# A nanobody against a DUF6968 domain

A histidine on a strand offers a binder both its ring and its backbone as hydrogen-bonding partners. It belongs to the target, a DUF6968 domain-containing protein from a Chromatiales bacterium. Every structure and binding effect described here is a computed prediction, and nothing has been measured.

Target sequence: MDVPIAKSEIIYCSTDGEELATVIQVGQLRQQDEQRWACDVEIPGVERKRTIHGDDSLHALILAMGFLADRLEYLVTTGASVLSPDTREPAPISKIVPRL

Starting nanobody: QVQLQESGGGLVQAGGSLRLSCAASGQGFELYSIGWFRQAPGKEREFVALISSGKGRTYYADSVQGRFTISRDNAETTVYLQMNSLKPEDTAVYYCAATYDALTSDEEDFFYWGQGTQVTVSS

In silico complex, binder last:
Amino acid sequence: MDVPIAKSEIIYCSTDGEELATVIQVGQLRQQDEQRWACDVEIPGVERKRTIHGDDSLHALILAMGFLADRLEYLVTTGASVLSPDTREPAPISKIVPRL
Amino acid sequence: QVQLQESGGGLVQAGGSLRLSCAASGQGFELYSIGWFRQAPGKEREFVALISSGKGRTYYADSVQGRFTISRDNAETTVYLQMNSLKPEDTAVYYCAATYDALTSDEEDFFYWGQGTQVTVSS
């Protein structure tokens, strides 16, 4: 993602115990066609770039935030951990990306 | 988080109709798009239909276009799948699922799933 509009640094711990310092990224809002807006989300090395669609730019952004929250919760429920890079303590997903 | 429960499955003869319901509980139903997927024995789960949040746009797999209609009732927090002109090939367990993406058919984008309801279409 070349120029994100928002980002948050994390440490991702896989179920195998491998750690990855990475970043949650939210891309610029773009109009995809007359009916749809898009917002990309990405977590390099953890989640490939995903395009989230909405009716307008605010809707696409809101839905992109919800998607990130659901994706991170899913990863944690399957055994991964997300740590704060400053403290290296587990960070609740809601502290990083609030649930809608 | 949203919880989903399907109902309305059963046995029906070819050419018949059924209406499935996906009742949601918990928070945030209005912001979720709801999709239907189905899985026949020995086959991979496949996309059937999606109704988006917001404007409620609808999308269908080619195999059901023109026969199935998806709709939503936000006041009842329920999504319906009207299945007409049923064929034996429509026999499957039908699952509803929720996602924030207003346009997807990729099951990996759905994080909340119902338990499924069986639809059996006899010839």

Numbering runs sequentially along each chain, with no antibody scheme. The histidine is target H53. Nearby lie target R36, R48 and R50, a loop carrying D55 and D56, and a helical surface that includes L63, F67 and D70. Substitutions are always in the binder, and each trial is compared with the working design, the best so far.

## CDR3 and the helical surface

Trial 1 combines T99L, D106V and Y112M in CDR3. T99 grazes target F67, D106 lies at the fringe of target R48 and R50, and Y112 hydrogen-bonds to target D70. The variant is a far poorer predicted binder and has no reliable pose. Losing the tyrosine hydroxyl may matter, but the three effects cannot be separated.

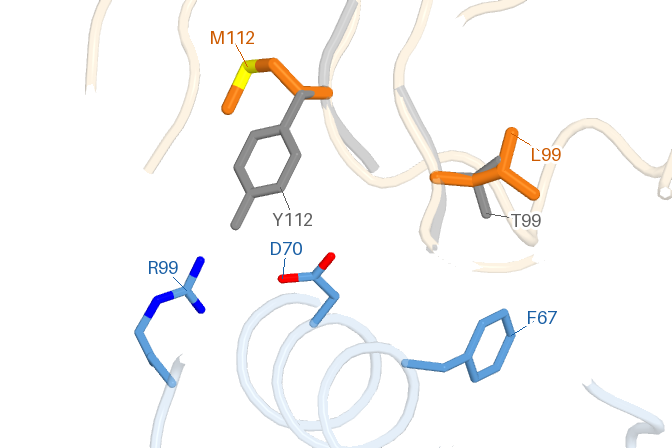
Y112M and T99L, laid onto the earlier pose near target F67, D70 and R99, with old side chains gray, new ones orange and target residues blue. Each close-up shows one of several predicted models, with close polar atoms joined by dashes; some don't hold up in repeat predictions, and the text doesn't count them.

Trial 2 makes G54V in CDR2, with D109P and F111H in CDR3. G54 scarcely reaches target D55 and H59, D109 pairs with target R50 and touches F67, and F111 rests on target F67, D70, R71 and Y74. The modelled interface deteriorates sharply. No placement is trustworthy enough to explain why, though proline could distort the loop.

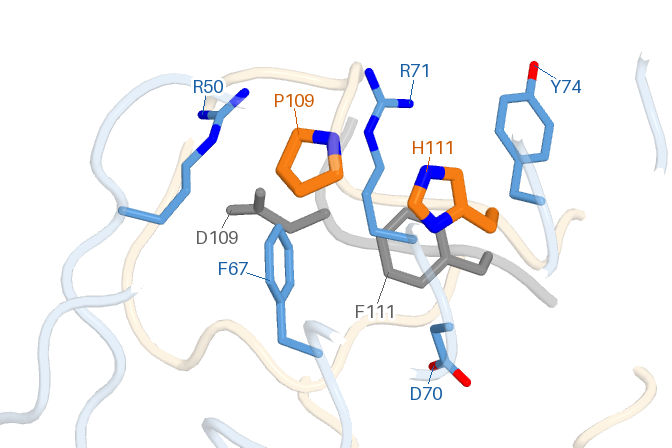
F111H and D109P with target R50, F67, D70, R71 and Y74.

Trial 3 pairs G54L with Y100H. The glycine is peripheral, whereas Y100 lies across target L63, G66, F67, D70 and L100. This gives a poorer predicted binder. L54 packs against target D55 and H59, and H100 hydrogen-bonds to target D70 but no longer reaches target L100. Reduced coverage or a greasy leucine beside an acidic loop could be responsible.

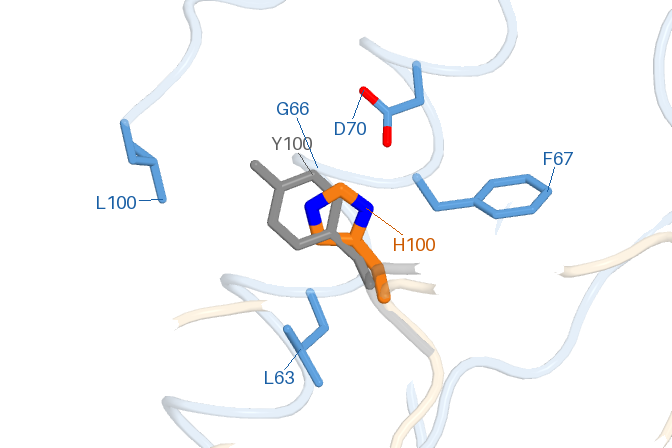
Y100H with target L63, G66, F67, D70 and L100.

Trial 4 tests Y100F on that same surface, with A102S at a residue whose backbone bonds to that of target H53. The modelled interface is essentially unchanged, and the starting nanobody remains the working design. F100 keeps the tyrosine's packing, suggesting that the hydroxyl adds little, while S102 adds a hydrogen bond to the target H53 backbone without evident net benefit.

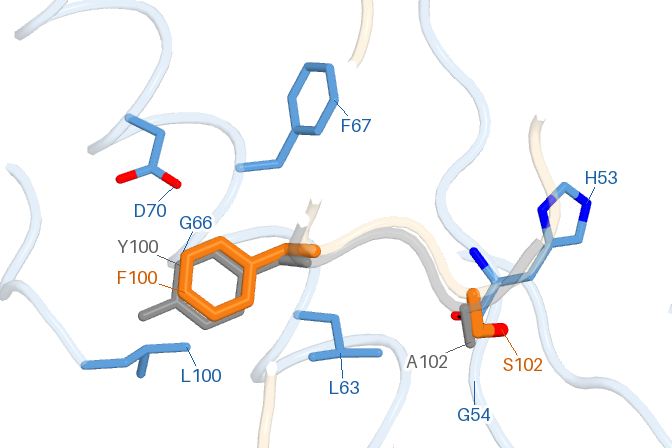
Y100F and A102S with target H53, G54, L63, G66, F67, D70 and L100.

Trial 5 introduces Y100R and L103E, replacing the ring on the helical surface and a leucine that lies against target R36 and H53. The modelled interface improves, and this becomes the working design. R100 still packs on target G66 and F67, while forming a salt bridge with D70 and a hydrogen bond to the target L100 backbone. E103 pairs with target R36, and binder L31 gains contact with target I62 and L63. Matching charges at both sites plausibly helps, though neither substitution is tested alone.

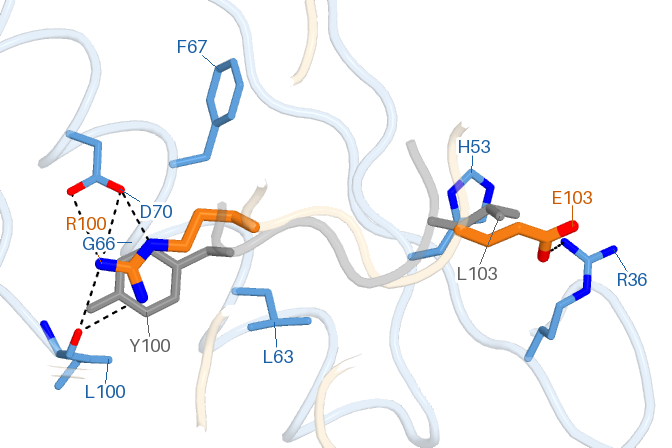
Y100R and L103E with target R36, H53, L63, G66, F67, D70 and L100.

## The strand and its neighbouring charges

Trial 6 brings together E108Q, D109W and Y112R. E108 forms a salt bridge with target R48, D109 forms one with target R50, and Y112 bonds to target D70. The result is a poorer predicted binder. W109 packs on target R50 and F67, and R112 pairs with target D70, but Q108 makes little contact. Removing both acids beside the target's arginines may cost more than the new contacts return.

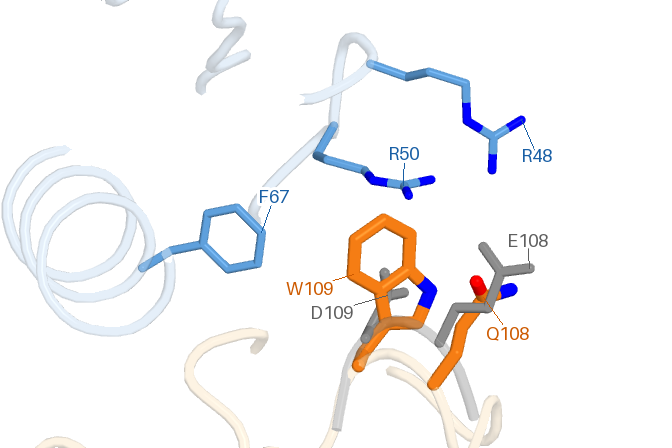
D109W and E108Q with target R48, R50 and F67.

Trial 7 couples A102S, at the backbone pairing with target H53, to D109L, at the salt bridge with target R50. The variant is a better predicted binder and takes over as the working design. S102 adds a hydrogen bond and packing at target H53. L109 lies against target R50 and F67, while binder D106 and E108 take up the pairing with R50. Since serine brought no net gain in trial 4, leucine may contribute more, but the backgrounds differ.

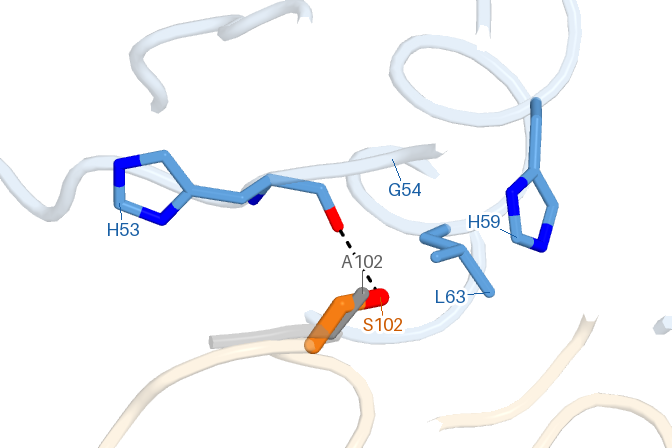
A102S with target H53, G54, H59 and L63.

Trial 8 makes G54K, S102N and F111G. G54 is barely engaged, S102 bonds to target H53, and F111 covers target F67, D70 and R71. The modelled interface improves, so all three substitutions enter the working design. K54 packs on target D55 and H59 and forms a salt bridge with D56. N102 keeps the backbone pairing and hydrogen-bonds to target D55, while G111 has no lasting contact. Better complementarity to the acidic loop is a likely reason, and the ring at 111 appears dispensable here.

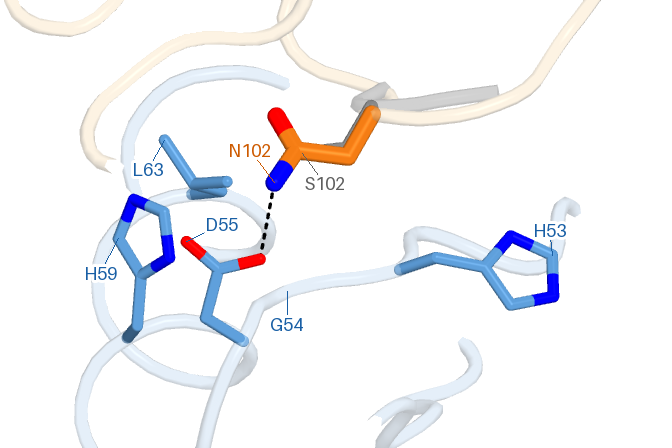
S102N with target H53, G54, D55, H59 and L63.

Trial 9 tries Y32E in CDR1 together with L109K. Y32 hydrogen-bonds to target D70, and L109 rests on target R50 and F67. The variant is a much poorer predicted binder, with no dependable pose. Repulsion is a reasonable guess, since the substitutions would put an acid beside target D70 and a base beside target R50.

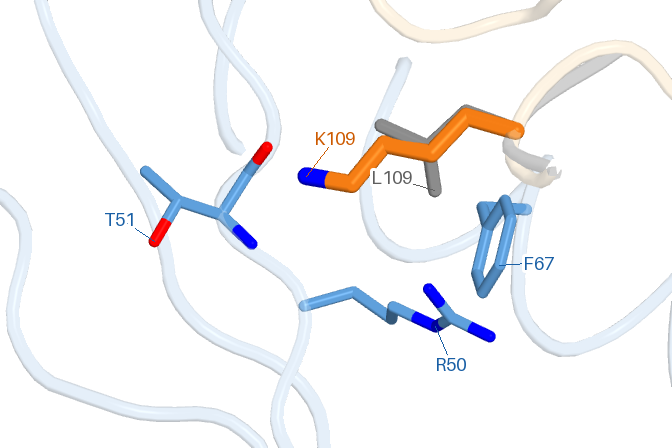
L109K, laid onto the earlier pose, with target R50, T51 and F67.

Trial 10 combines D101S and N102R. D101 packs on target I52 and bonds to both the ring and backbone of target H53, while N102 links target H53 and D55. The modelled interface deteriorates badly. S101 loses the bond to the ring. R102 gains a salt bridge with target D55 but approaches the like-charged target R36, and binder L31 leaves target I62 and L63. Either the lost bond or the repulsion could outweigh the added contacts.

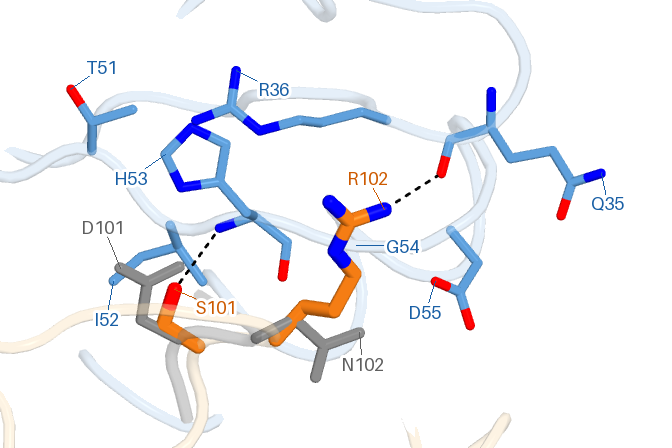
N102R and D101S with target Q35, R36, T51, I52, H53, G54 and D55.

## The acidic loop and contacts across the site

Trial 11 makes L31I and R57K. L31 nestles against target I62, L63 and L100, while R57, in CDR2, bonds to target Q35 and pairs with D55. Predicted binding is poorer. I31 only brushes the hydrophobic patch. K57 retains the salt bridge and the bond to the target Q35 backbone, but loses that residue's side chain. Shape seems to matter even when hydrophobicity and charge are conserved.

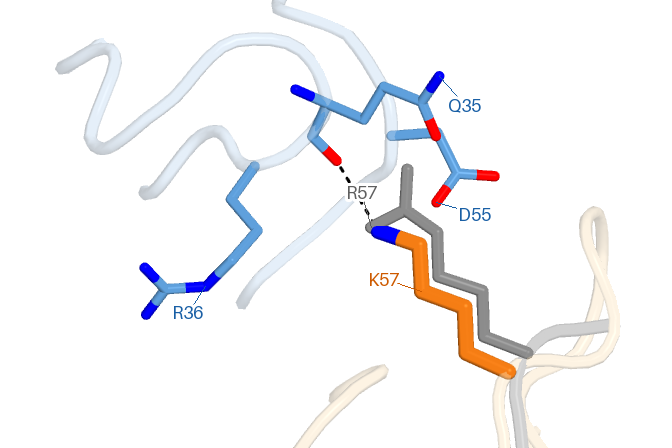
R57K with target Q35, R36 and D55.

Trial 12 pairs R100F, at the salt bridge with target D70, with D101E, at the bonds to target H53. A far poorer predicted binder results. F100 packs on the helical surface without a charge pairing. E101 keeps the aspartate's contacts, but binder N102 loses its backbone bond to target H53. The longer acid may push the loop out of register, compounding the lost salt bridge.

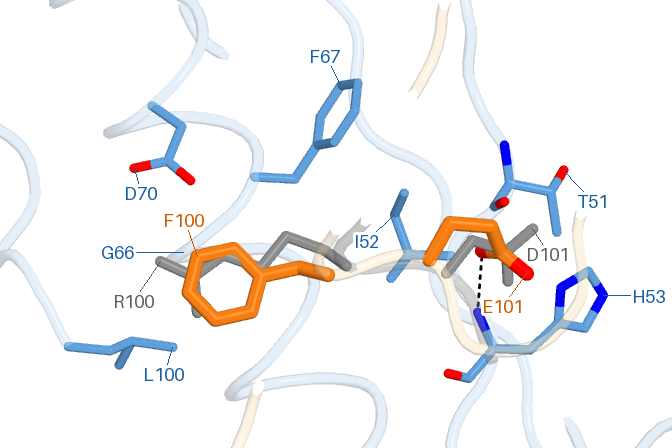
R100F and D101E with target T51, I52, H53, G66, F67, D70 and L100.

Trial 13 applies K54H and R57A to the residues that pair with target D56 and D55, respectively. The modelled interface deteriorates. H54 hydrogen-bonds to target D55 but loses the bridge to D56, and A57 makes no steady contact. The acidic loop probably prefers the two full positive charges.

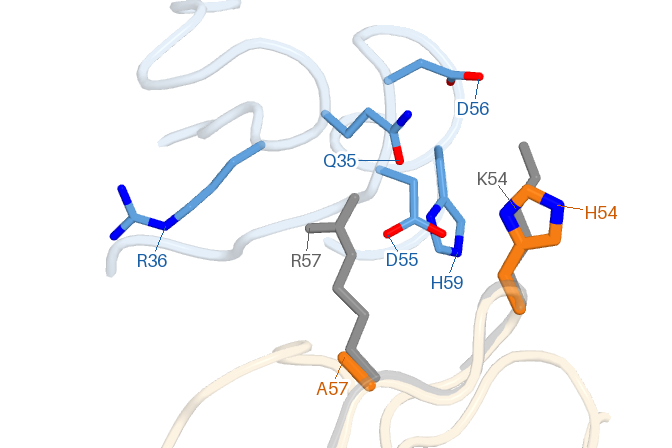
K54H and R57A with target Q35, R36, D55, D56 and H59.

Trial 14 tests R57G and E108R. R57 holds target Q35 and D55, and E108 pairs with target R48 and R50. The variant is a markedly poorer predicted binder. G57 loses contact, R108 makes only a backbone hydrogen bond to target R71, and binder K54 moves from target D56 toward Q35 and R36. Losing charge pairs on both flanks seems to shift the pose.

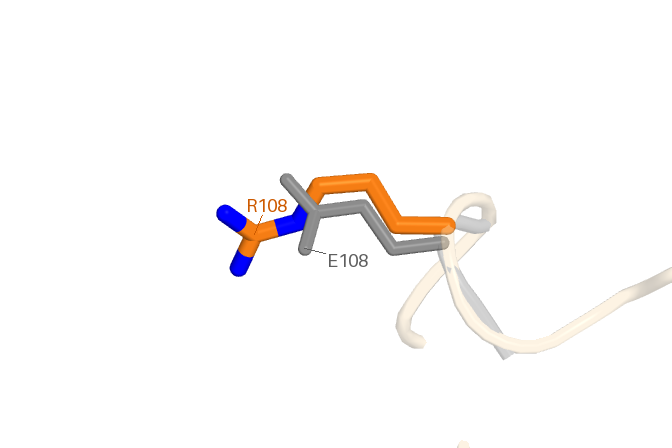
E108R, with the earlier binder laid onto the new pose and no target residue near enough to draw.

Trial 15 restores starting residues through K54G, N102A and L109D. K54 pairs with target D56, N102 bonds to target H53 and D55, and L109 packs on target R50 and F67. The modelled interface deteriorates greatly. G54 hardly engages, A102 keeps only the backbone bond, and D109 regains the bridge to target R50 without touching F67. The three replaced side chains appear valuable as a group.

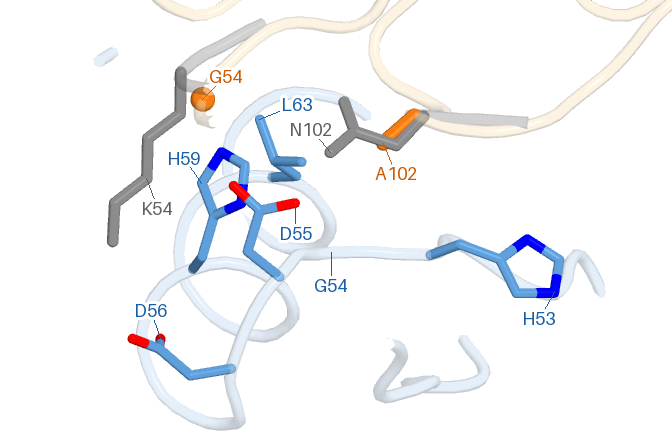
N102A and K54G with target H53, G54, D55, D56, H59 and L63.

Trial 16 makes R100K and E103D. R100 bonds to target D70 and the target L100 backbone, while E103 bonds to target R36 and H53. This is a far poorer predicted binder. Both salt bridges survive, but K100 loses the backbone bond and sits near the positive target R99, and D103 loses the hydrogen bond to target H53. Charge alone seems insufficient without the right reach and bonding geometry.

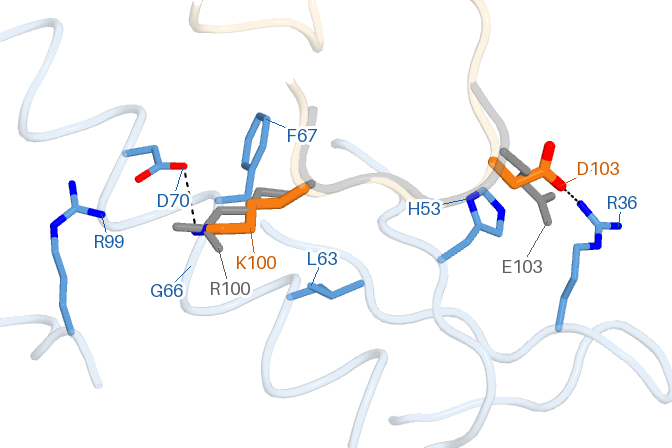
R100K and E103D with target R36, H53, L63, G66, F67, D70 and R99.

## The whole interface

The best design comes from trial 8 and carries G54K, Y100R, A102N, L103E, D109L and F111G relative to the start. It is a far better predicted binder than the starting nanobody, with a confidently modelled interface.

Final nanobody: QVQLQESGGGLVQAGGSLRLSCAASGQGFELYSIGWFRQAPGKEREFVALISSKKGRTYYADSVQGRFTISRDNAETTVYLQMNSLKPEDTAVYYCAATRDNETSDEELFGYWGQGTQVTVSS

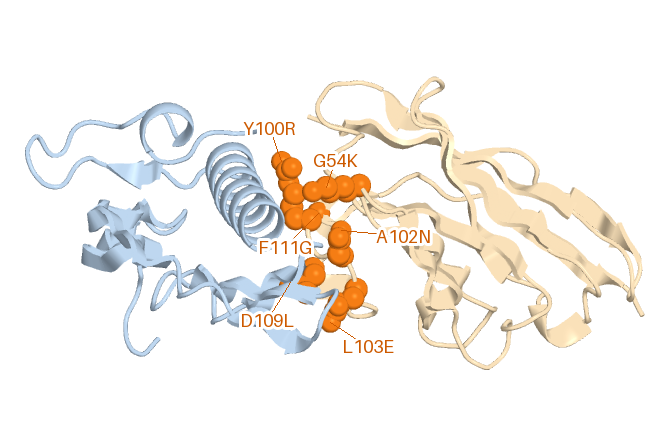
The final complex, with the target pale blue, the binder pale orange and side chains that differ from the start as orange spheres.

Because substitutions come in groups, individual preferences remain inferences. At the centre, the predictions favor a CDR3 paired with target H53: aspartate at binder 101, asparagine at 102 reaching target D55, and glutamate at 103 spanning target H53 and R36. On the helical surface, they favor arginine at binder 100 and tyrosines at 32 and 112 around target D70, with leucine at 31 on target I62, L63 and L100.

On the flanks, they favor lysine at binder 54 and arginine at 57 for the acidic loop, glutamate at 108 for target R48 and R50, and leucine at 109 against target R50 and F67. Binder 111 needs no side chain in this setting. The predictions argue against placing like charges together, stripping the acids that face the target's arginines, and assuming that a similar side chain can stand in at binder 31, 57, 100, 101 or 103.